# Mutating a minibinder against a GNAT family N-acetyltransferase from Nisaea

Target sequence: MTAESPDVFVRPVSEDDAAEIVLLLNRIIDAKTYTAMNELMSVADQRHFIRTLPERAVYLAALDGQSGKLLGVQDCLPDKENGAHCDISTFVSLDVFRKGVGSALFERMIAYTSQFGYRQIRAVIRSTNMQALAFYRAAGFRLGRPSNGKTEAVYLLTD

Starting binder: PTEEERKIYKKIIKVLSMAQLKFQYRLNKLREEGSPKYEEEIAEVKEIIDELQALIIKYEKLAN

Predicted structure:
């Protein structure tokens, strides 16, 4: 019986995570899956993004409990036009997709976004990205009809 | 754990998580200013974030 079990645990992203985040994002980049991103993000760009997050933004890292390796990140940014809404992005390593990394991130994200008083979380997903569509559907998002190659998914924060 | 214990642990995690996020916001602001006069506060805030993380991990294990 091991004294500790492998866990995925979640914390806010730190500026010190920037290099590892860039490596994760660059590994995920697939021309068919990530054409909306178009460019590789630099470490300096990632540090700047982290440093300048607006109030009520949430940026989370999921880490392997044994190795401390970064497994995924997720952010929610406030919508500029409606303060009751935020926009979510999720990036999980392809090697560990089935370990519940996305679910661990989102469970923690719901707690933060609820406490900030958001009523809605929206994802905008390329309509050909079947893995992302499946993730958001399984997480309880309602998917809209595709439009201009994108599908909106909406999660209502109630209670 | 019982369902009632799980609910309590999850509530504790929520409180700790919000505190941790607020300290992370403070850390981001201090680092953006970049002044050496904030170096002691930066170190202090980083320690608090780490202590909160350890507590969150503890209660996550208890909740499962």
């Amino acid at each position: 019986m091991t004294a500790e079990s492998p866990d995925v645990f979640v914390r806010p992203v730190s500026e010190d995570d920037a290099a590892e985040i860039v490596l994760l994002l660059n590994r995920i980049i697939d021309a068919k899956t990530y054409t909306a991103m178009n460019e590789l993000m630099s470490v300096a760009d990632q540090r700047h993004f982290i440093r300048t997050l607006p109030e009520r933004a949430v940026y989370l890292a999921a880490l392997d409990g044994q190795s401390g390796k970064l497994l995924g990140v997720q952010d929610c940014l406030p919508d500029k036009e409606n303060g009751a809404h935020c926009d979510i992005s999720t990036f999980v390593s392809l090697d560990v997709f089935r370990k519940g990394v996305g679910s661990a991130l989102f469970e923690r994200m719901i707690a933060y976004t609820s406490q900030f008083g958001y009523r809605q979380i929206r994802a905008v997903i390329r309509s050909t990205n079947m893995q992302a569509l499946a993730f958001y559907r399984a997480a309880g998002f309602r998917l809209g009809r595709p439009s201009n190659g994108k599908t909106e998914a909406v999660y209502l924060l109630t209670d | 754990p019982t369902e009632e214990e799980r609910k309590i642990y999850k509530k504790i995690i929520k409180v700790l998580s919000m505190a941790q996020l607020k300290f992370q916001y403070r850390l981001n602001k201090l680092r953006e200013e970049g002044s050496p006069k904030y170096e002691e506060e930066i170190a202090e805030v980083k320690e608090i974030i780490d202590e909160l993380q350890a507590l969150i991990i503890k209660y996550e294990k208890l909740a499962n």

All structures and mutational effects described here were computed, with no experimental measurement behind them.

## 1. L21F/Q53E

In the starting binder, L21 on helix 1 lay against the target's P12, Y112 and F116, while Q53 on helix 2 touched the target's R11. The candidate underperformed in silico, and the starting design remained the incumbent. No reliable complex emerged. Phenylalanine may have crowded a space suited to leucine, but its effect could not be separated from that of the new glutamate.

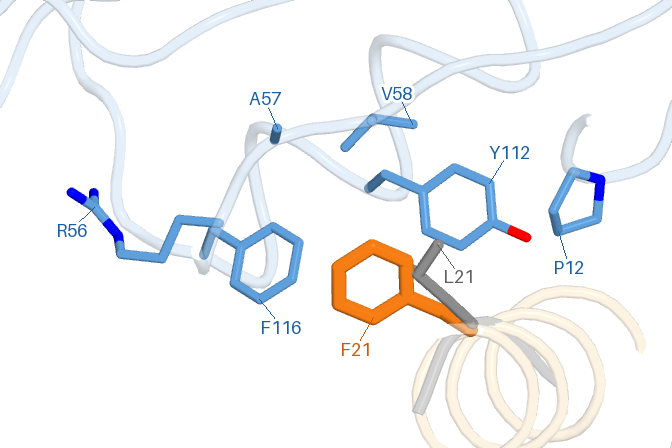
L21F laid onto the earlier pose near the target's P12, V58, Y112 and F116, with the old side chain gray, the new one orange and target residues blue. The close-ups each come from a single predicted structure, whose polar contacts are dashed; the text follows the consensus of the predictions, so the two can differ.

## 2. N28L/K61H

The binder's N28, on helix 1, grazed the target's I50 and R51, whereas K61, on helix 2, had no consistent partner. Predicted affinity fell, and the pair was dropped. The candidate could not be placed with confidence, and such marginal starting contacts did not explain why.

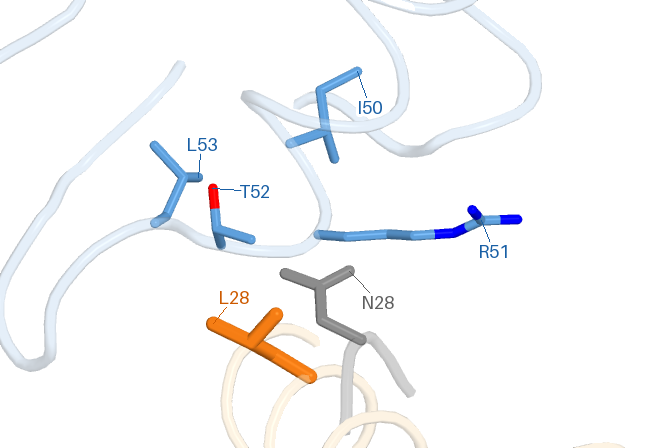
N28L beside the target's I50, R51, T52 and L53.

## 3. N28P

Here the same asparagine, at the fringe of the target's I50 and R51, was changed alone. The predicted effect was negative, so the incumbent stayed. Again the binding mode was uncertain. Proline lacks a backbone NH and tends to bend a helix, so it may have distorted the one carrying much of the interface.

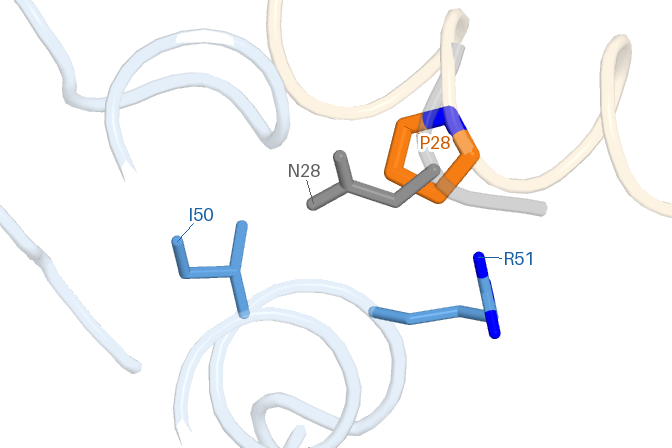
N28P next to the target's I50 and R51.

## 4. S17I

S17, on binder helix 1, hydrogen-bonded to the target's R108 and rested against Y112, with a backbone hydrogen bond to that residue as well. The modelled interface improved, and this candidate became the incumbent.

Isoleucine nestled against the target's A111, Y112 and Q115. The binder's Q20 gained a hydrogen bond to Y112, although Y25 lost its bond to the target's A57 backbone. Covering a methyl group and an aromatic ring with a nonpolar side chain was probably worth more than the serine's exposed polar interactions.

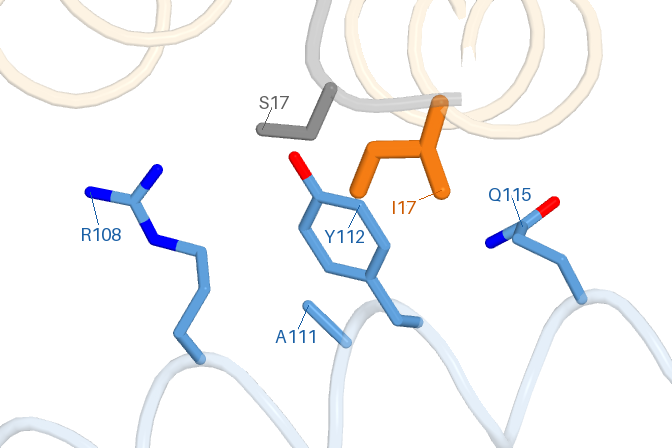
S17I among the target's R108, A111, Y112 and Q115.

## 5. Q24F

Q24, farther along binder helix 1, sat against the target's P12. The candidate was about level with the incumbent by the score and was not kept. The ring spread across the target's P12, V13 and S14, but the binder shifted, and its Q20 lost both the P12 contact and the hydrogen bond to Y112. Gains and losses appear to have cancelled.

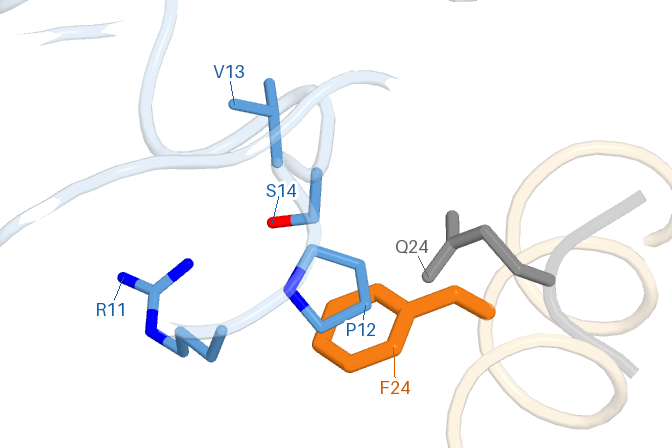
Q24F along the target's R11, P12, V13 and S14.

## 6. R31Y

The binder's R31, late in helix 1, hydrogen-bonded to the target's S14, touched E15 and formed a salt bridge with D16. Predicted affinity rose, and R31Y joined S17I in the incumbent.

Tyrosine lay against the target's E15 and R51. Elsewhere, the binder's L21 reached V58, and Y25 hydrogen-bonded to the target backbone at R56 and A57. An exposed salt bridge often contributes little because water competes for both charges, and a ring resting on the aliphatic stems of these side chains may have seated the helix better.

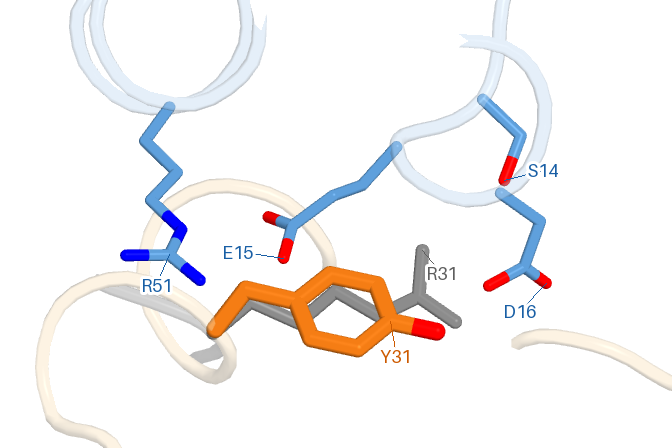
R31Y with the target's S14, E15, D16 and R51.

## 7. L21A

The binder's L21 now occupied a hydrophobic patch formed by the target's V58, Y112 and F116. The modelled interface deteriorated sharply, and leucine was retained. Alanine reached only F116, and the binder's Y25 lost its hydrogen bonds to the R56 and A57 backbone. The truncation probably left the patch underfilled and loosened the next turn of the helix from the target.

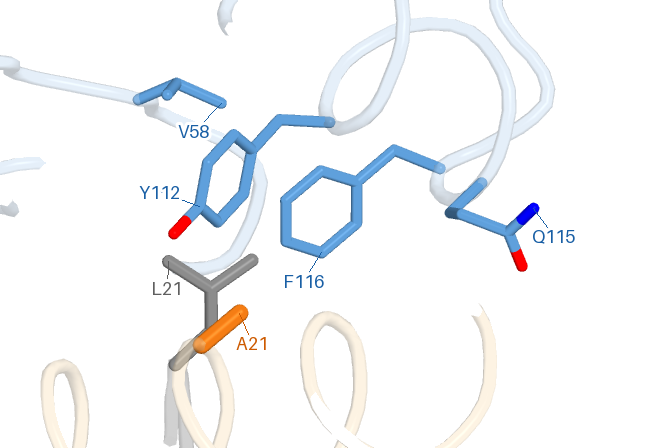
L21A facing the target's V58, Y112, Q115 and F116.

## 8. I17S

This mutation restored serine at binder position 17, where isoleucine was touching the target's A111 and Y112. The candidate was inferior by the score, so I17 stayed. Serine kept contact with Y112, including a backbone hydrogen bond, but lost A111, and the binder's Q20 no longer hydrogen-bonded to Y112. With either arginine or tyrosine at position 31, this site seemed to prefer nonpolar bulk.

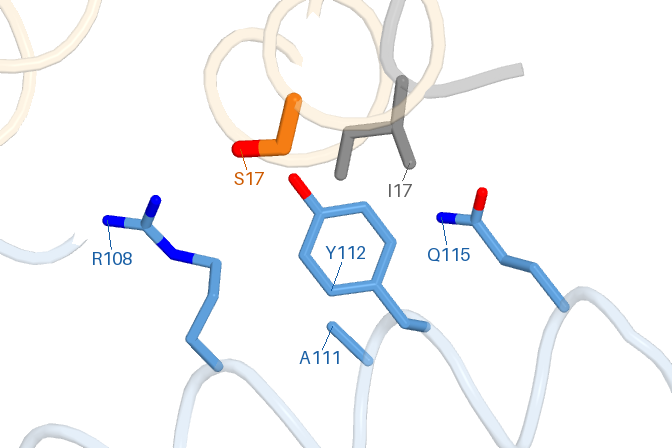
I17S near the target's R108, A111, Y112 and Q115.

## 9. Y25A/E32R

On binder helix 1, Y25 leaned on the target's E55 and hydrogen-bonded to the backbone of R56 and A57, while E32 only skimmed R51 and T52. Predicted affinity fell steeply, and neither mutation was carried forward. There was no trustworthy model of the complex. Removing the tyrosine's hold on that loop is a plausible cause, though arginine may also have been repelled by the target's R51.

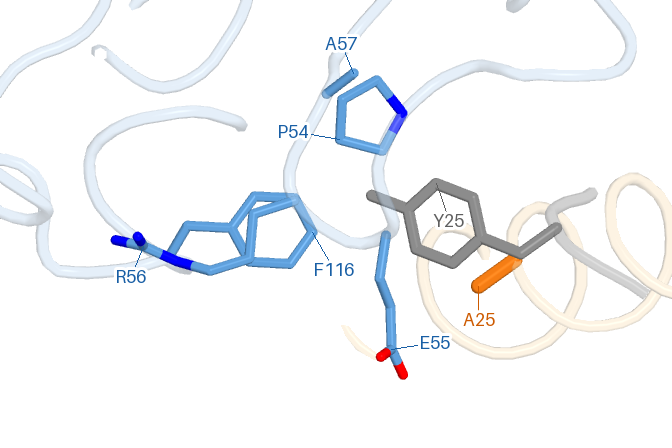
Y25A opposite the target's P54, E55, R56, A57 and F116.

## 10. I56Q

I56, on binder helix 2, made only glancing contact with the target's R108 and Y112. The candidate underperformed badly in silico and was discarded.

Glutamine touched the target's F9 and hydrogen-bonded to the V10 backbone, but the binder moved. Its I17 left A111, Q20 lost its hydrogen bond to Y112, and Y25 lost its bond to R56. The isoleucine may have helped hold the binder's helices in a favorable arrangement, for which the new hydrogen bond was a poor exchange.

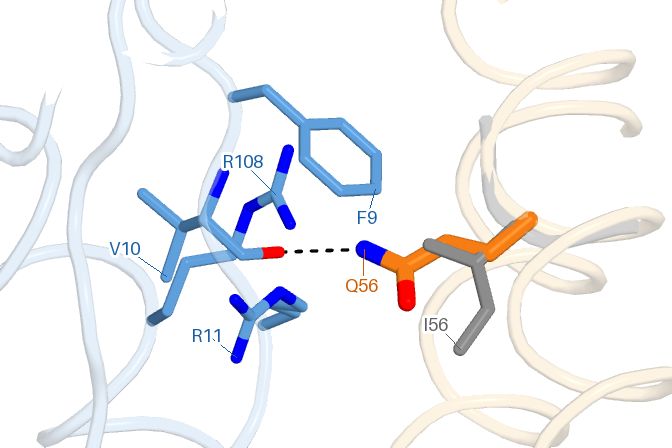
I56Q near the target's F9, V10, R11 and R108, with the old binder laid onto the new pose.

## 11. I17Q/E60D

The binder's I17 covered the target's A111 and Y112, and E60 on helix 2 formed a salt bridge with the target's R108. The predicted effect was strongly negative, leaving the incumbent in place. The candidate found no convincing orientation. A polar residue at 17 would be expected to cost something, as serine had, and the shorter aspartate may have struggled to reach R108, but their shares were unresolved.

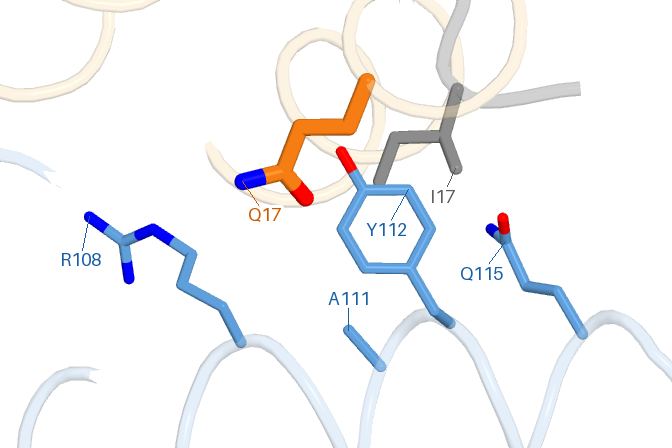
I17Q beside the target's R108, A111, Y112 and Q115.

## 12. K14L/Q24F

On binder helix 1, K14 rested on the target's Q115, and Q24 was now hydrogen-bonded to the target's V13 backbone. This candidate outperformed the incumbent in silico, and both mutations were adopted.

Leucine just brushed the target's A111 and Q115, while phenylalanine stretched along R11 through S14. The binder shifted, bringing its I17 onto R108 and M18 onto Y112, while Q20 lost P12 and Y112. Because Q24F had been neutral earlier, K14L looked the likelier contributor, although this candidate alone could not establish that.

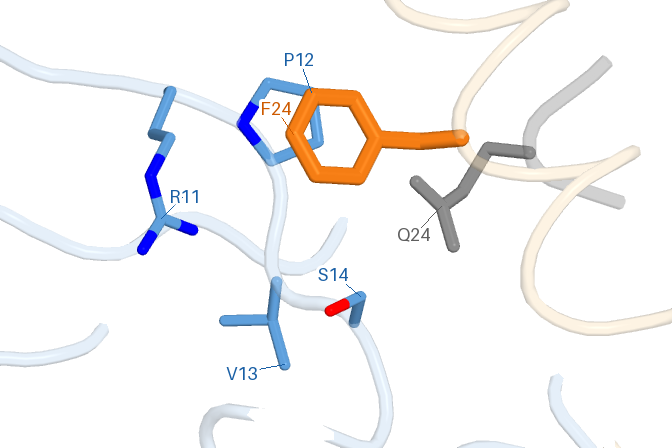
Q24F against the target's R11, P12, V13 and S14.

## 13. Y25K

In the new incumbent, the binder's Y25 hydrogen-bonded to the target's A57 backbone. Predicted affinity fell markedly, and tyrosine was kept. No dependable complex was obtained. Lysine can donate hydrogen bonds, but it is flexible and would bring a positive charge near the target's R56. Together with the candidate carrying Y25A, this suggested that the loop needs a rigid ring bearing a well-placed hydroxyl.

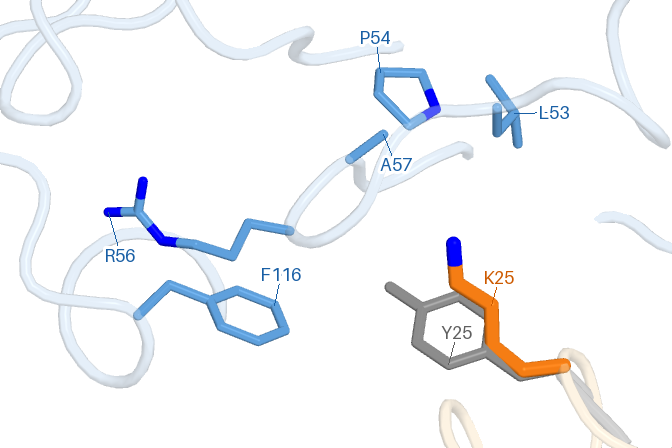
Y25K laid onto the earlier pose near the target's L53, P54, R56, A57 and F116.

## 14. F24Q

This mutation returned binder position 24 to glutamine, removing the ring that spanned the target's R11, P12, V13 and S14. The candidate was superior by the score and took over as incumbent.

Glutamine touched only P12 and S14, but the binder's Q20 regained P12, and N28 settled against the target's I50, hydrogen-bonding to its backbone. The ring had perhaps covered more surface at its neighbors' expense. This design differed from candidate 6 only by K14L, which isolated that mutation as beneficial. Leucine's light contacts did not explain the gain well, though removing a charge from the target's vicinity may have helped.

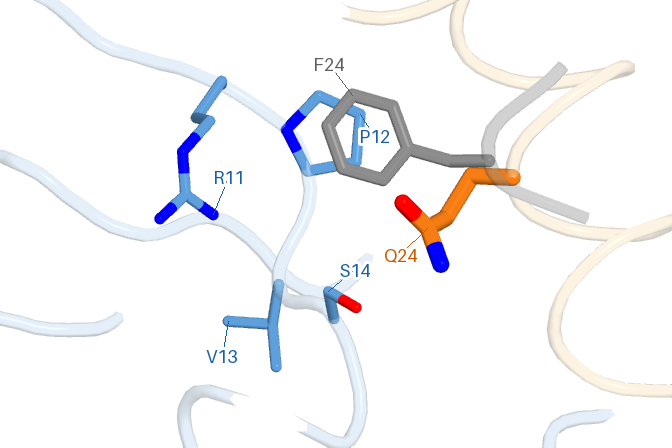
F24Q alongside the target's R11, P12, V13 and S14.

## 15. E32D

The binder's E32 lay just within reach of the target's R51 and T52. Predicted affinity was essentially unchanged, and the incumbent kept its glutamate. Aspartate rested against R51 without a salt bridge. At this peripheral position, the length of an acidic side chain seemed to matter little.

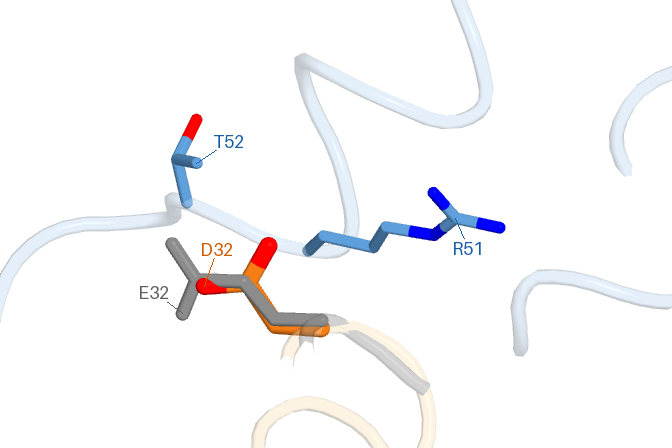
E32D next to the target's R51 and T52.

## 16. N28V/K61A

By now the binder's N28 touched the target's I50 and R51 and hydrogen-bonded to the I50 backbone, while K61 hydrogen-bonded to the backbone of the target's E4. The predicted effect was severely negative, and the pair was rejected. The binder's placement was unresolved. Neither new side chain can form hydrogen bonds, and valine is less suited to a helix than alanine or leucine, but the loss could not be assigned to either mutation.

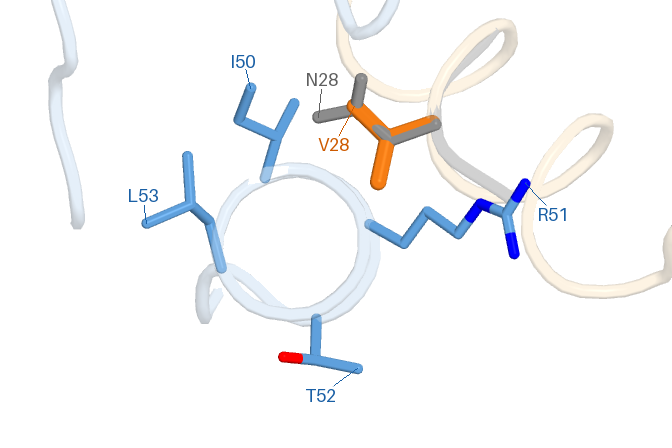
N28V laid onto the earlier pose by the target's I50, R51, T52 and L53.

## What the target wants from a binder

The best design was candidate 14, carrying K14L/S17I/R31Y. It was far superior to the starting binder by the score, with a confidently predicted interface.

Final binder: PTEEERKIYKKIILVLIMAQLKFQYRLNKLYEEGSPKYEEEIAEVKEIIDELQALIIKYEKLAN

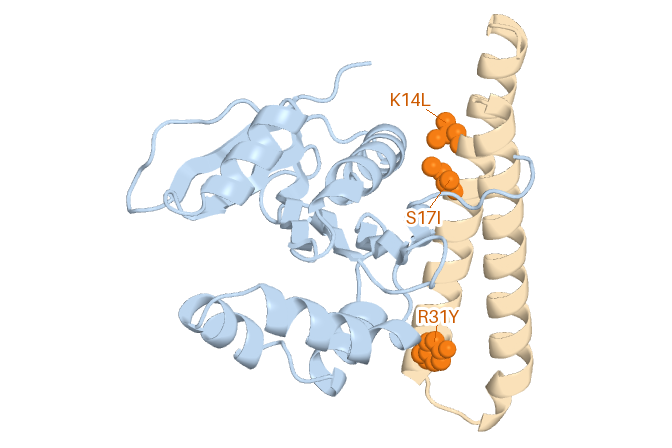
The whole final complex, with the target pale blue, the binder pale orange and the side chains that differ from the start as orange spheres.

The predictions favored a nonpolar stripe on binder helix 1, formed by L14, I17, M18 and L21, facing the target's Y112, Q115 and F116, with L21 also reaching P12. Farther along, they favored tyrosine at 25 to hydrogen-bond to the target's A57 backbone, and tyrosine at 31 to lie against E15 and R51. Glutamine did as well as or better than phenylalanine at 24. Every candidate replacing N28 fared worse, although only proline was tested alone.

On binder helix 2, isoleucine was preferred to glutamine at 56 despite little target contact. The binder's K46 and E60 made salt bridges with the target's D16 and R108, but their individual value was not isolated.

The predictions argued against a polar residue at binder position 17, truncating L21, replacing the ring at 25 and putting proline into helix 1. They also gave little reward to a new local contact when the binder had to shift and give up others to make it.